Q: The target is a VapC family toxin from an Acidobacteriaceae type II toxin-antitoxin system: MRVLLDTQVVYIAAGLGGTELPKNVREVMQDPGTESCLSSASVMEIAIKNVLSEAHTRQAVLDLRVTIIPFEPRHAYRLFSLPPHHRDPFDRMLIATALAEDVPLASGDRVFRRYKGLQVLWR

The starting binder is a nanobody: QVQLQESGGGLVQAGGSLRLSCAASGTTLSIYHAGWYRQAPGKEREFVATITFVGSTKYADSVKGRFTISRDNAKNTVYLQMNSLKPEDTAVYYCAVVRIGLSPDKGNFEYWGQGTQVTVSS

Here is the predicted structure of the unmutated complex.
């Protein structure tokens, strides 16, 4: 099964901010049958917001065994039909990607549940 | 069954150096945050250093600039390099680990080693 990770999941897994991932998210990420995906938009967000160094980001990608998926034109075109529940362009890019790929999104942001057809993995 | 084994402790003169090692078995450390704690006789266990699974570090004020925590995931080992040792560094040193997704800042580590004695003489 494939799951798309919200950028903040990477931060929390890295031990930042004192917050913890819910048990079901931890179990999904550790399951060898799960393909954990991170959008290249999330890598761009990390770089722009300067939350992790490039070296720490590359190490997280390796140790979490995530697959980087490119942000493609078909993801970008999906943004035209998104309701304006979010203002952050990175959040909107991740939602568009999850909907276009038809995969669950792991995120603690409760506003993500307002998007029709989006499966949100958090508990 | 995760097990942690510390080594590298001993007796050292003040101003000297030691390198502690913490070898893990039963798991891969790459998915764990790690830390070092110490306990002197008659005192409570105190924080020394942590390293996240991505390599970010934190130190107690009393050891900053003298101690360095590091990890080698290929060897499944966490290290504590201790320089400029003082008699007040005398303690049993414990390594500990907590799975990613849980916070190393809370001090509630899942697995602990049995400890290694460090004694710093004047």
């Amino acid at each position: 099964m494939r799951v798309l990770l919200d950028t903040q999941v990477v931060y929390i897994a890295a031990g930042l901010g004192g917050t913890e991932l819910p048990k079901n998210v931890r179990e999904v990420m550790q399951d060898p049958g799960t393909e954990s995906c991170l959008s290249s938009a999330s890598v761009m967000e990390i770089a722009i917001k300067n939350v992790l160094s490039e070296a720490h980001t590359r190490q997280a990608v390796l140790d979490l065994r995530v697959t980087i998926i490119p942000f493609e034109p078909r993801h970008a075109y999906r943004l035209f039909s998104l309701p304006p529940h979010h203002r952050d362009p990175f959040d909107r890019m991740l939602i568009a990607t999850a909907l276009a790929e038809d995969v669950p999104l792991a995120s603690g942001d409760r506003v993500f549940r307002r998007y029709k057809g989006l499966q949100v993995l958090w508990r | 069954q995760v097990q942690l084994q510390e080594s590298g402790g001993g007796l050292v003169q003040a101003g000297g150096s030691l390198r502690l090692s913490c070898a893990a078995s039963g798991t891969t450390l790459s998915i764990y945050h790690a830390g070092w704690y110490r306990q002197a006789p008659g005192k409570e266990r105190e924080f020394v250093a942590t390293i996240t699974f991505v390599g970010s570090t934190k130190y107690a004020d009393s050891v900053k600039g003298r101690f360095t925590i590091s990890r080698d995931n290929a060897k499944n080992t966490v290290y504590l390099q201790m320089n400029s040792l003082k008699p007040e560094d005398t303690a049993v040193y414990y390594c500990a680990v907590v799975r990613i997704g849980l916070s190393p800042d809370k001090g509630n580590f899942e697995y602990w080693g049995q400890g290694t004695q460090v004694t710093v003489s004047s």

How does it sit?

A: The structures here are modelled, so every effect on binding is a prediction. Numbering runs sequentially along each chain, with no antibody scheme.

In the binder's CDR1, His33 hydrogen-bonds to the backbone of target Ala13. In CDR2, Phe53 and Val54 cover a helical patch around target Ala14 and Ala60. CDR3 follows a target loop, where binder Gly101 makes a backbone hydrogen bond with target Leu21.

Q: What about swapping binder Arg99 to Phe, Leu102 to Arg and Ser103 to Asp?

A: Arg99 has no stable contact, Leu102 rests against target Glu20 and Arg26, and Ser103 meets target Gly18 and Glu20. The candidate ranks lower. It has no reliable pose to explain why, and the start remains the working design.

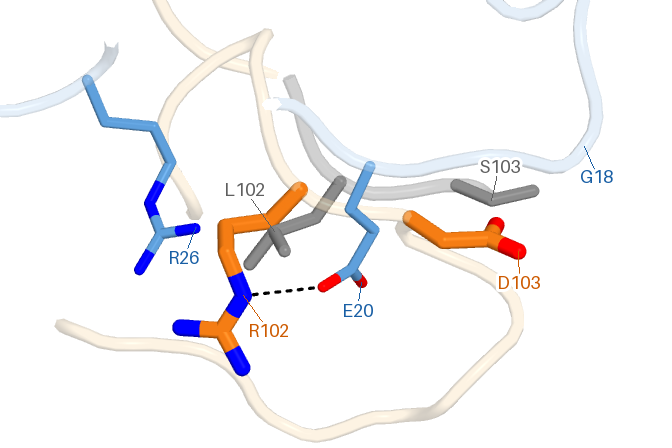
Leu102 to Arg and Ser103 to Asp near target Glu20 and Arg26, with old side chains gray, new ones orange and target residues blue. Dashes in these pictures mark polar contacts in a single prediction; the discussion ignores those that don't recur across predictions.

Q: Ile31 to Thr, Ile100 to Ala and Leu102 to Arg?

A: Ile31 grazes target Asp63, Ile100 skims target Ala13, Arg26, Gln30 and Leu64, and Leu102 sits as before. This ranks higher and becomes the working design. Thr31 settles against target Asp63, and Arg102 forms a salt bridge with target Glu20. That pairing may outweigh repulsion from nearby target Arg26, though no swap is isolated.

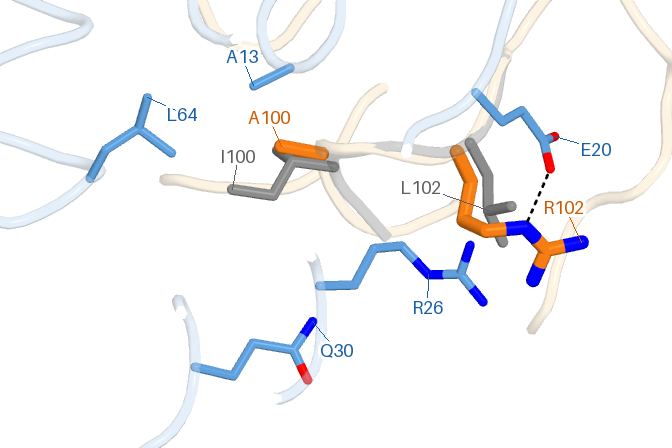
Leu102 to Arg and Ile100 to Ala, with target Ala13, Glu20 and Arg26.

Q: How about Ser30 to Asp, His33 to Tyr and Gly101 to Val?

A: Ser30 brushes target Asp63, His33 bonds to target Ala13, and Gly101 pairs with the backbone of target Ala13 and Leu21. By the model, this is far less likely to bind. No dependable pose emerges; larger side chains might obstruct those close backbone bonds.

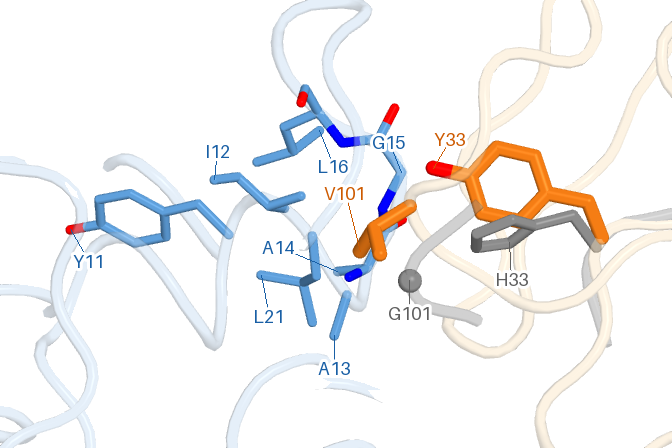
Gly101 to Val and His33 to Tyr, overlaid on the earlier pose near target Ala13 and Leu21.

Q: Thr31 to Leu, Arg99 to Val and Pro104 to Arg?

A: Thr31 lies against target Asp63, Arg99 now meets target Gln30, and Pro104 grazes target Gly15. The candidate ranks far lower and cannot be placed confidently. Losing proline's rigidity could unsettle CDR3, but that is a guess.

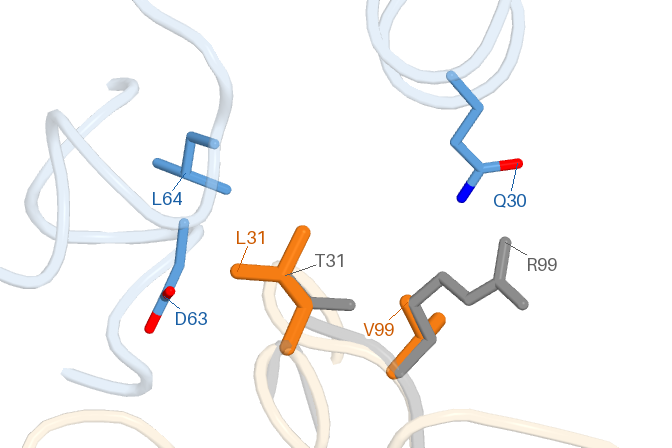
Thr31 to Leu and Arg99 to Val, overlaid on the earlier pose near target Gln30 and Asp63.

Q: And Thr31 to Ile, Val54 to Ile and Ser103 to Ala?

A: Thr31 touches target Asp63, Val54 covers target Ala14, His56 and Ala60, and Ser103's backbone bonds to target Glu20. These swaps are predicted to impair binding. Ile31 adds target Leu64 and Ile54 keeps the same partners, but Ala103 loses the hydrogen bond. Perhaps extra hydrophobic contact cannot repay a looser hold on the target loop.

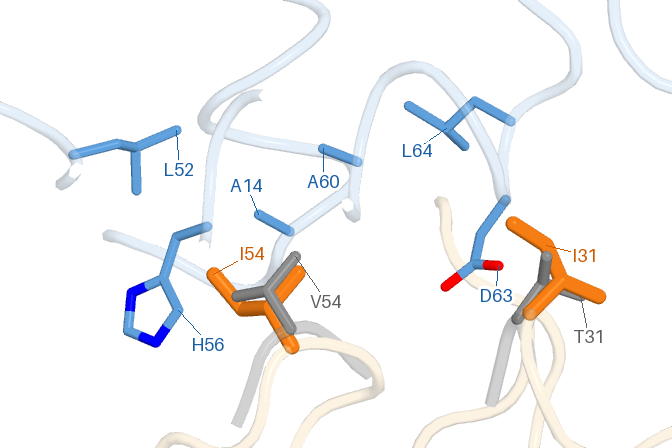
Val54 to Ile and Thr31 to Ile, with target His56, Asp63 and Leu64.

Q: What of Phe53 to Leu, Ser56 to Ile and Ser103 to Asp?

A: Phe53 spans target Ala13, Ala14, Ala60, Asp63 and Leu64. Ser56 just reaches target His56, and Ser103 holds target Glu20. The model rates this more likely to bind, so all three swaps carry forward. Leu53 covers less, but Ile56 nestles against target Leu16 and His56, while Asp103 keeps the backbone bond and adds target Gly18. Covering the target's leucine with a nonpolar side chain plausibly helps.

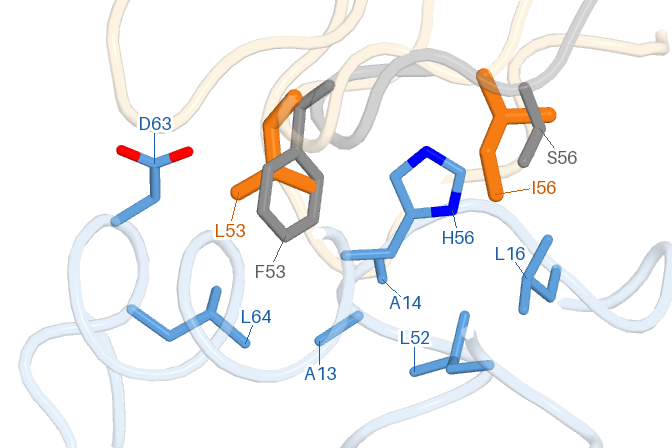
Phe53 to Leu and Ser56 to Ile, with target Ala14, Leu16 and His56.

Q: Val54 to Ala, Val98 to Gly and Arg99 to Phe?

A: Val54 contacts target Ala14, His56, Gln59 and Ala60, Val98 has no lasting target contact, and Arg99 hydrogen-bonds to target Gln30. This ranks far lower, without a trustworthy pose. Glycine might loosen the base of CDR3, though the three effects are entangled.

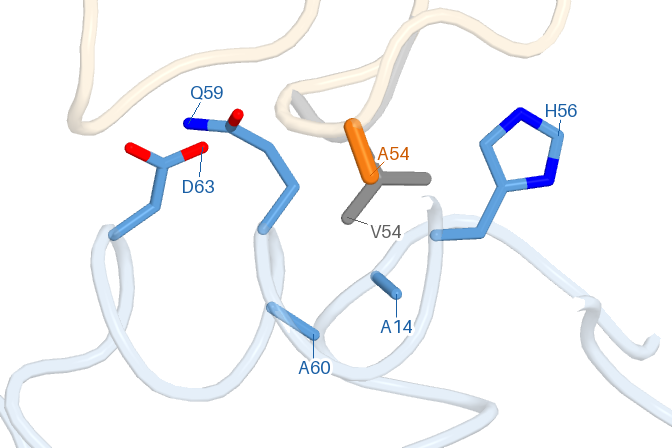
Val54 to Ala, overlaid on the earlier pose near target Ala14, His56 and Gln59.

Q: Suppose Val54 to Ala and Arg99 to Phe come with Asp105 to Asn?

A: Val54 and Arg99 sit as just described, and Asp105 has no regular target partner. The candidate ranks about the same, and the working design stays. Ala54 loses target Gln59, Phe99 trades the hydrogen bond for contact with target Arg26, Met29 and Gln30, and Asn105 brushes target Gly15. Gains and losses appear to cancel.

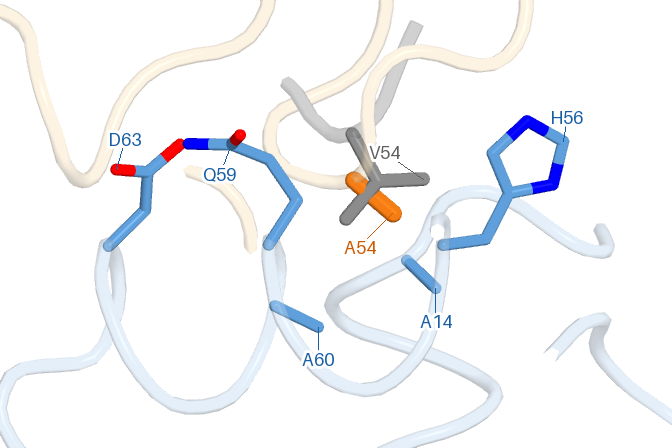
Val54 to Ala, with target Ala14, Gln59 and Ala60.

Q: Then Val54 to Ala, Val98 to Gly and Asp105 to Asn?

A: Of these, only Val54 steadily touches the target, on the helical patch. Binding is predicted to be greatly impaired, and the pose is uncertain. Both candidates with Gly98 fall sharply, while their other swaps are tolerated together. That suggests Val98 supports the binder's own structure.

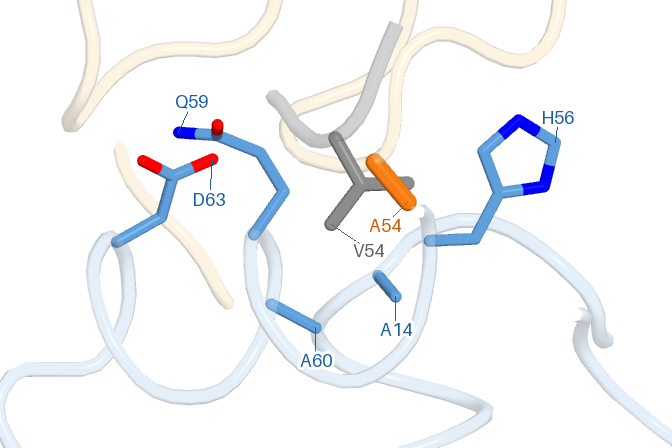
Val54 to Ala, with target His56, Ala60 and Asp63.

Q: Thr31 to Lys, Ile56 to Trp and Arg102 to Tyr?

A: Thr31 now only grazes target Asp63, Ile56 covers target Leu16 and His56, and Arg102 pairs with target Glu20. This ranks far lower, with no convincing placement. Tyrosine cannot keep the salt bridge and tryptophan may be too bulky; either could contribute.

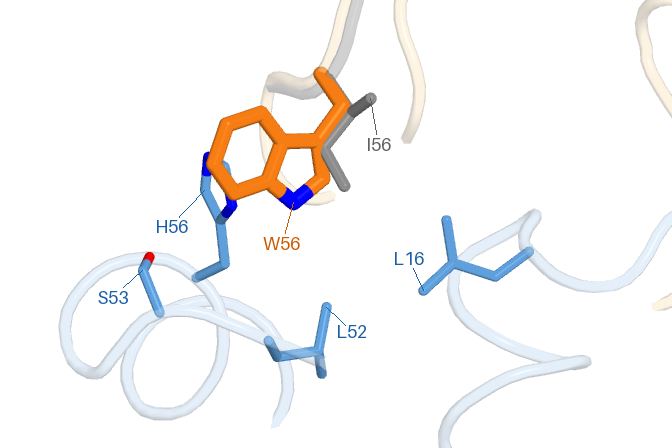
Ile56 to Trp, overlaid on the earlier pose near target Leu16 and His56.

Q: What happens with His33 to Asp, Arg99 to Lys and Gly101 to Ser?

A: The old residues hydrogen-bond to target Ala13, Gln30 and Leu21, respectively. The model finds binding much less likely and settles on no pose. Changing His33 and Gly101 together has again gone badly, hinting that their fit against the target backbone matters, although neither is tested alone.

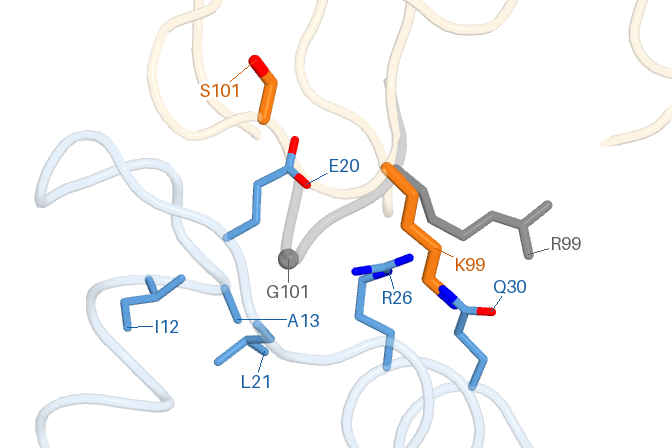
Gly101 to Ser and Arg99 to Lys, overlaid on the earlier pose near target Leu21 and Gln30.

Q: Ser30 to Gly, Leu53 to Pro and Val54 to Leu?

A: Ser30 skims target Asp63, Leu53 rests on target Ala14, Asp63 and Leu64, and Val54 covers the adjoining patch. The candidate ranks far lower. Its contacts are unreliable, but proline could distort CDR2 where it meets the helices.

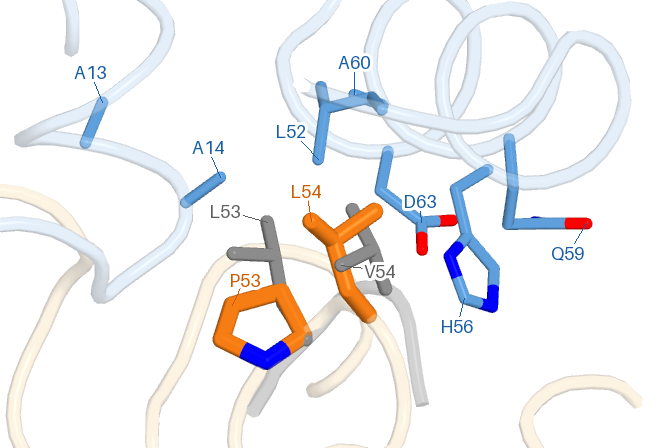
Val54 to Leu and Leu53 to Pro, with target Ala14, His56 and Ala60.

Q: Leu53 to Arg, Ile56 to Leu and Asp103 to Ile?

A: Leu53 and Ile56 cover largely nonpolar surface, including target Leu64 and Leu16, while Asp103 meets target Gly18 and Glu20. These swaps are predicted to impair binding severely. No firm pose results; burying arginine's charge on that surface is one possible cost.

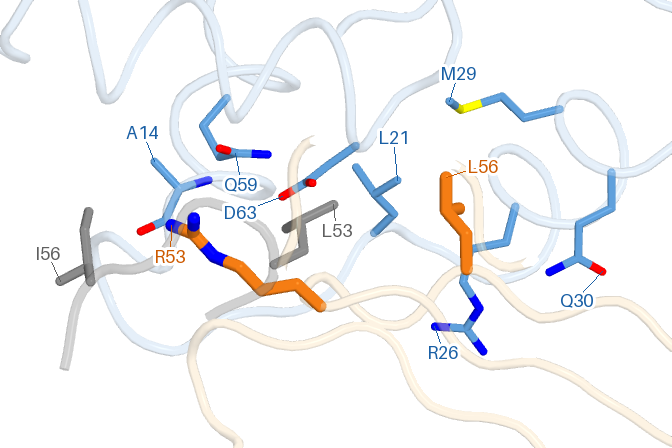
Leu53 to Arg and Ile56 to Leu, with target Ala14, Gln59 and Asp63.

Q: Thr31 to Arg, Ile56 to Val and Ala100 to Met?

A: Thr31 grazes target Asp63, Ile56 covers target Leu16 and His56, and Ala100 scarcely reaches target Ala13, Arg26, Gln30 and Leu64. This ranks higher and becomes the working design. Met100 fits against target Ala13, Met29, Gln30 and Leu64. Arg31 hydrogen-bonds to the backbone of target Met29 and Leu64, despite target Arg65 nearby, and Val56 keeps the same partners. Elsewhere, Arg99 loses its hydrogen bond, and Asp103 bonds to target Thr19 instead of Glu20. The longer side chains probably fill underused space, though their contributions cannot be separated.

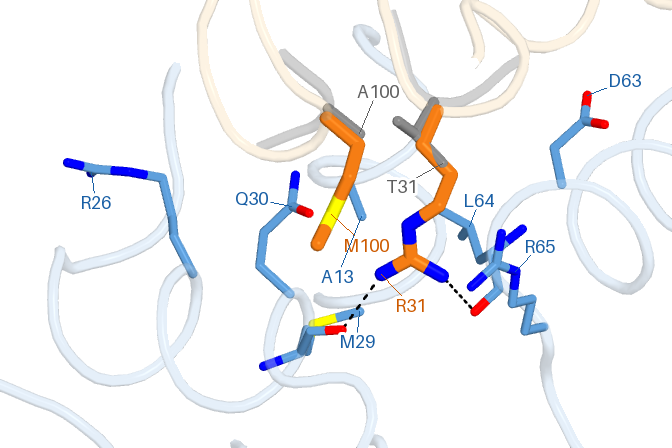
Ala100 to Met and Thr31 to Arg, with target Met29, Gln30, Leu64 and Arg65.

Q: Ser30 to Asn, Leu53 to Phe and Asp103 to Ser?

A: Ser30 brushes target Asp63, Leu53 meets target Ala14, Asp63 and Leu64, and Asp103 holds target Gly18 and Thr19. The candidate ranks lower. Asn30 adds nothing, and Phe53 regains target Ala13 and Ala60. Ser103 shifts to target Glu20, while Arg31 loses its bond to target Met29. The altered hydrogen bonds may cost more than the ring adds.

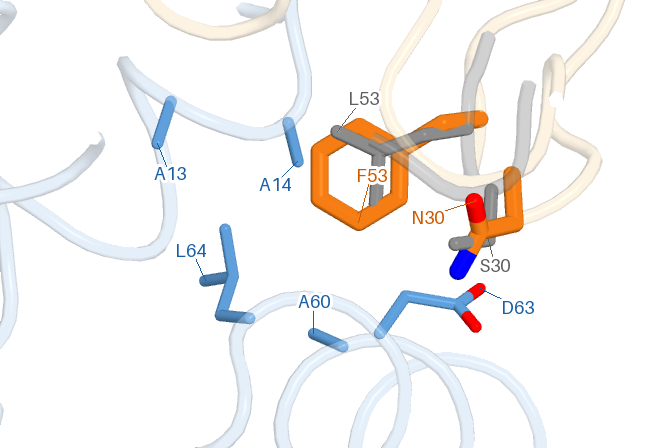
Leu53 to Phe and Ser30 to Asn, with target Ala13, Ala60 and Asp63.

Q: Which design ranks highest overall?

A: The one carrying Ile31 to Arg, Phe53 to Leu, Ser56 to Val, Ile100 to Met, Leu102 to Arg and Ser103 to Asp. It ranks far higher than the start, with a moderately confident predicted interface: QVQLQESGGGLVQAGGSLRLSCAASGTTLSRYHAGWYRQAPGKEREFVATITLVGVTKYADSVKGRFTISRDNAKNTVYLQMNSLKPEDTAVYYCAVVRMGRDPDKGNFEYWGQGTQVTVSS

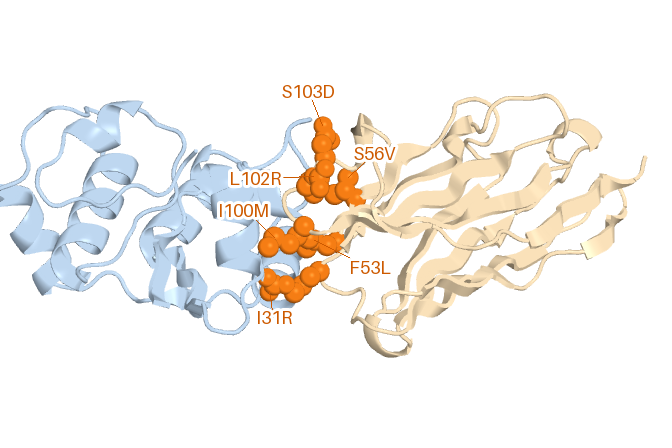
The final complex, with the target pale blue, the binder pale orange and side chains differing from the start as orange spheres.

Q: What does this target want from a binder?

A: The predictions favor moderately sized nonpolar side chains at binder positions 53, 54 and 56, over target Ala14, Leu16, His56 and Leu64, and a long, flexible one at 100, reaching target Met29. Around these, they favor binder Arg31, His33, Gly101 and Asp103 hydrogen-bonding to the target backbone, with Arg102 pairing with target Glu20.

Because swaps come in groups, the cautions are inferences. In the binder, the predictions argue against replacing His33 and Gly101 together, putting proline or a charge at 53, crowding 56 while removing the salt bridge, and reducing Val98 to glycine.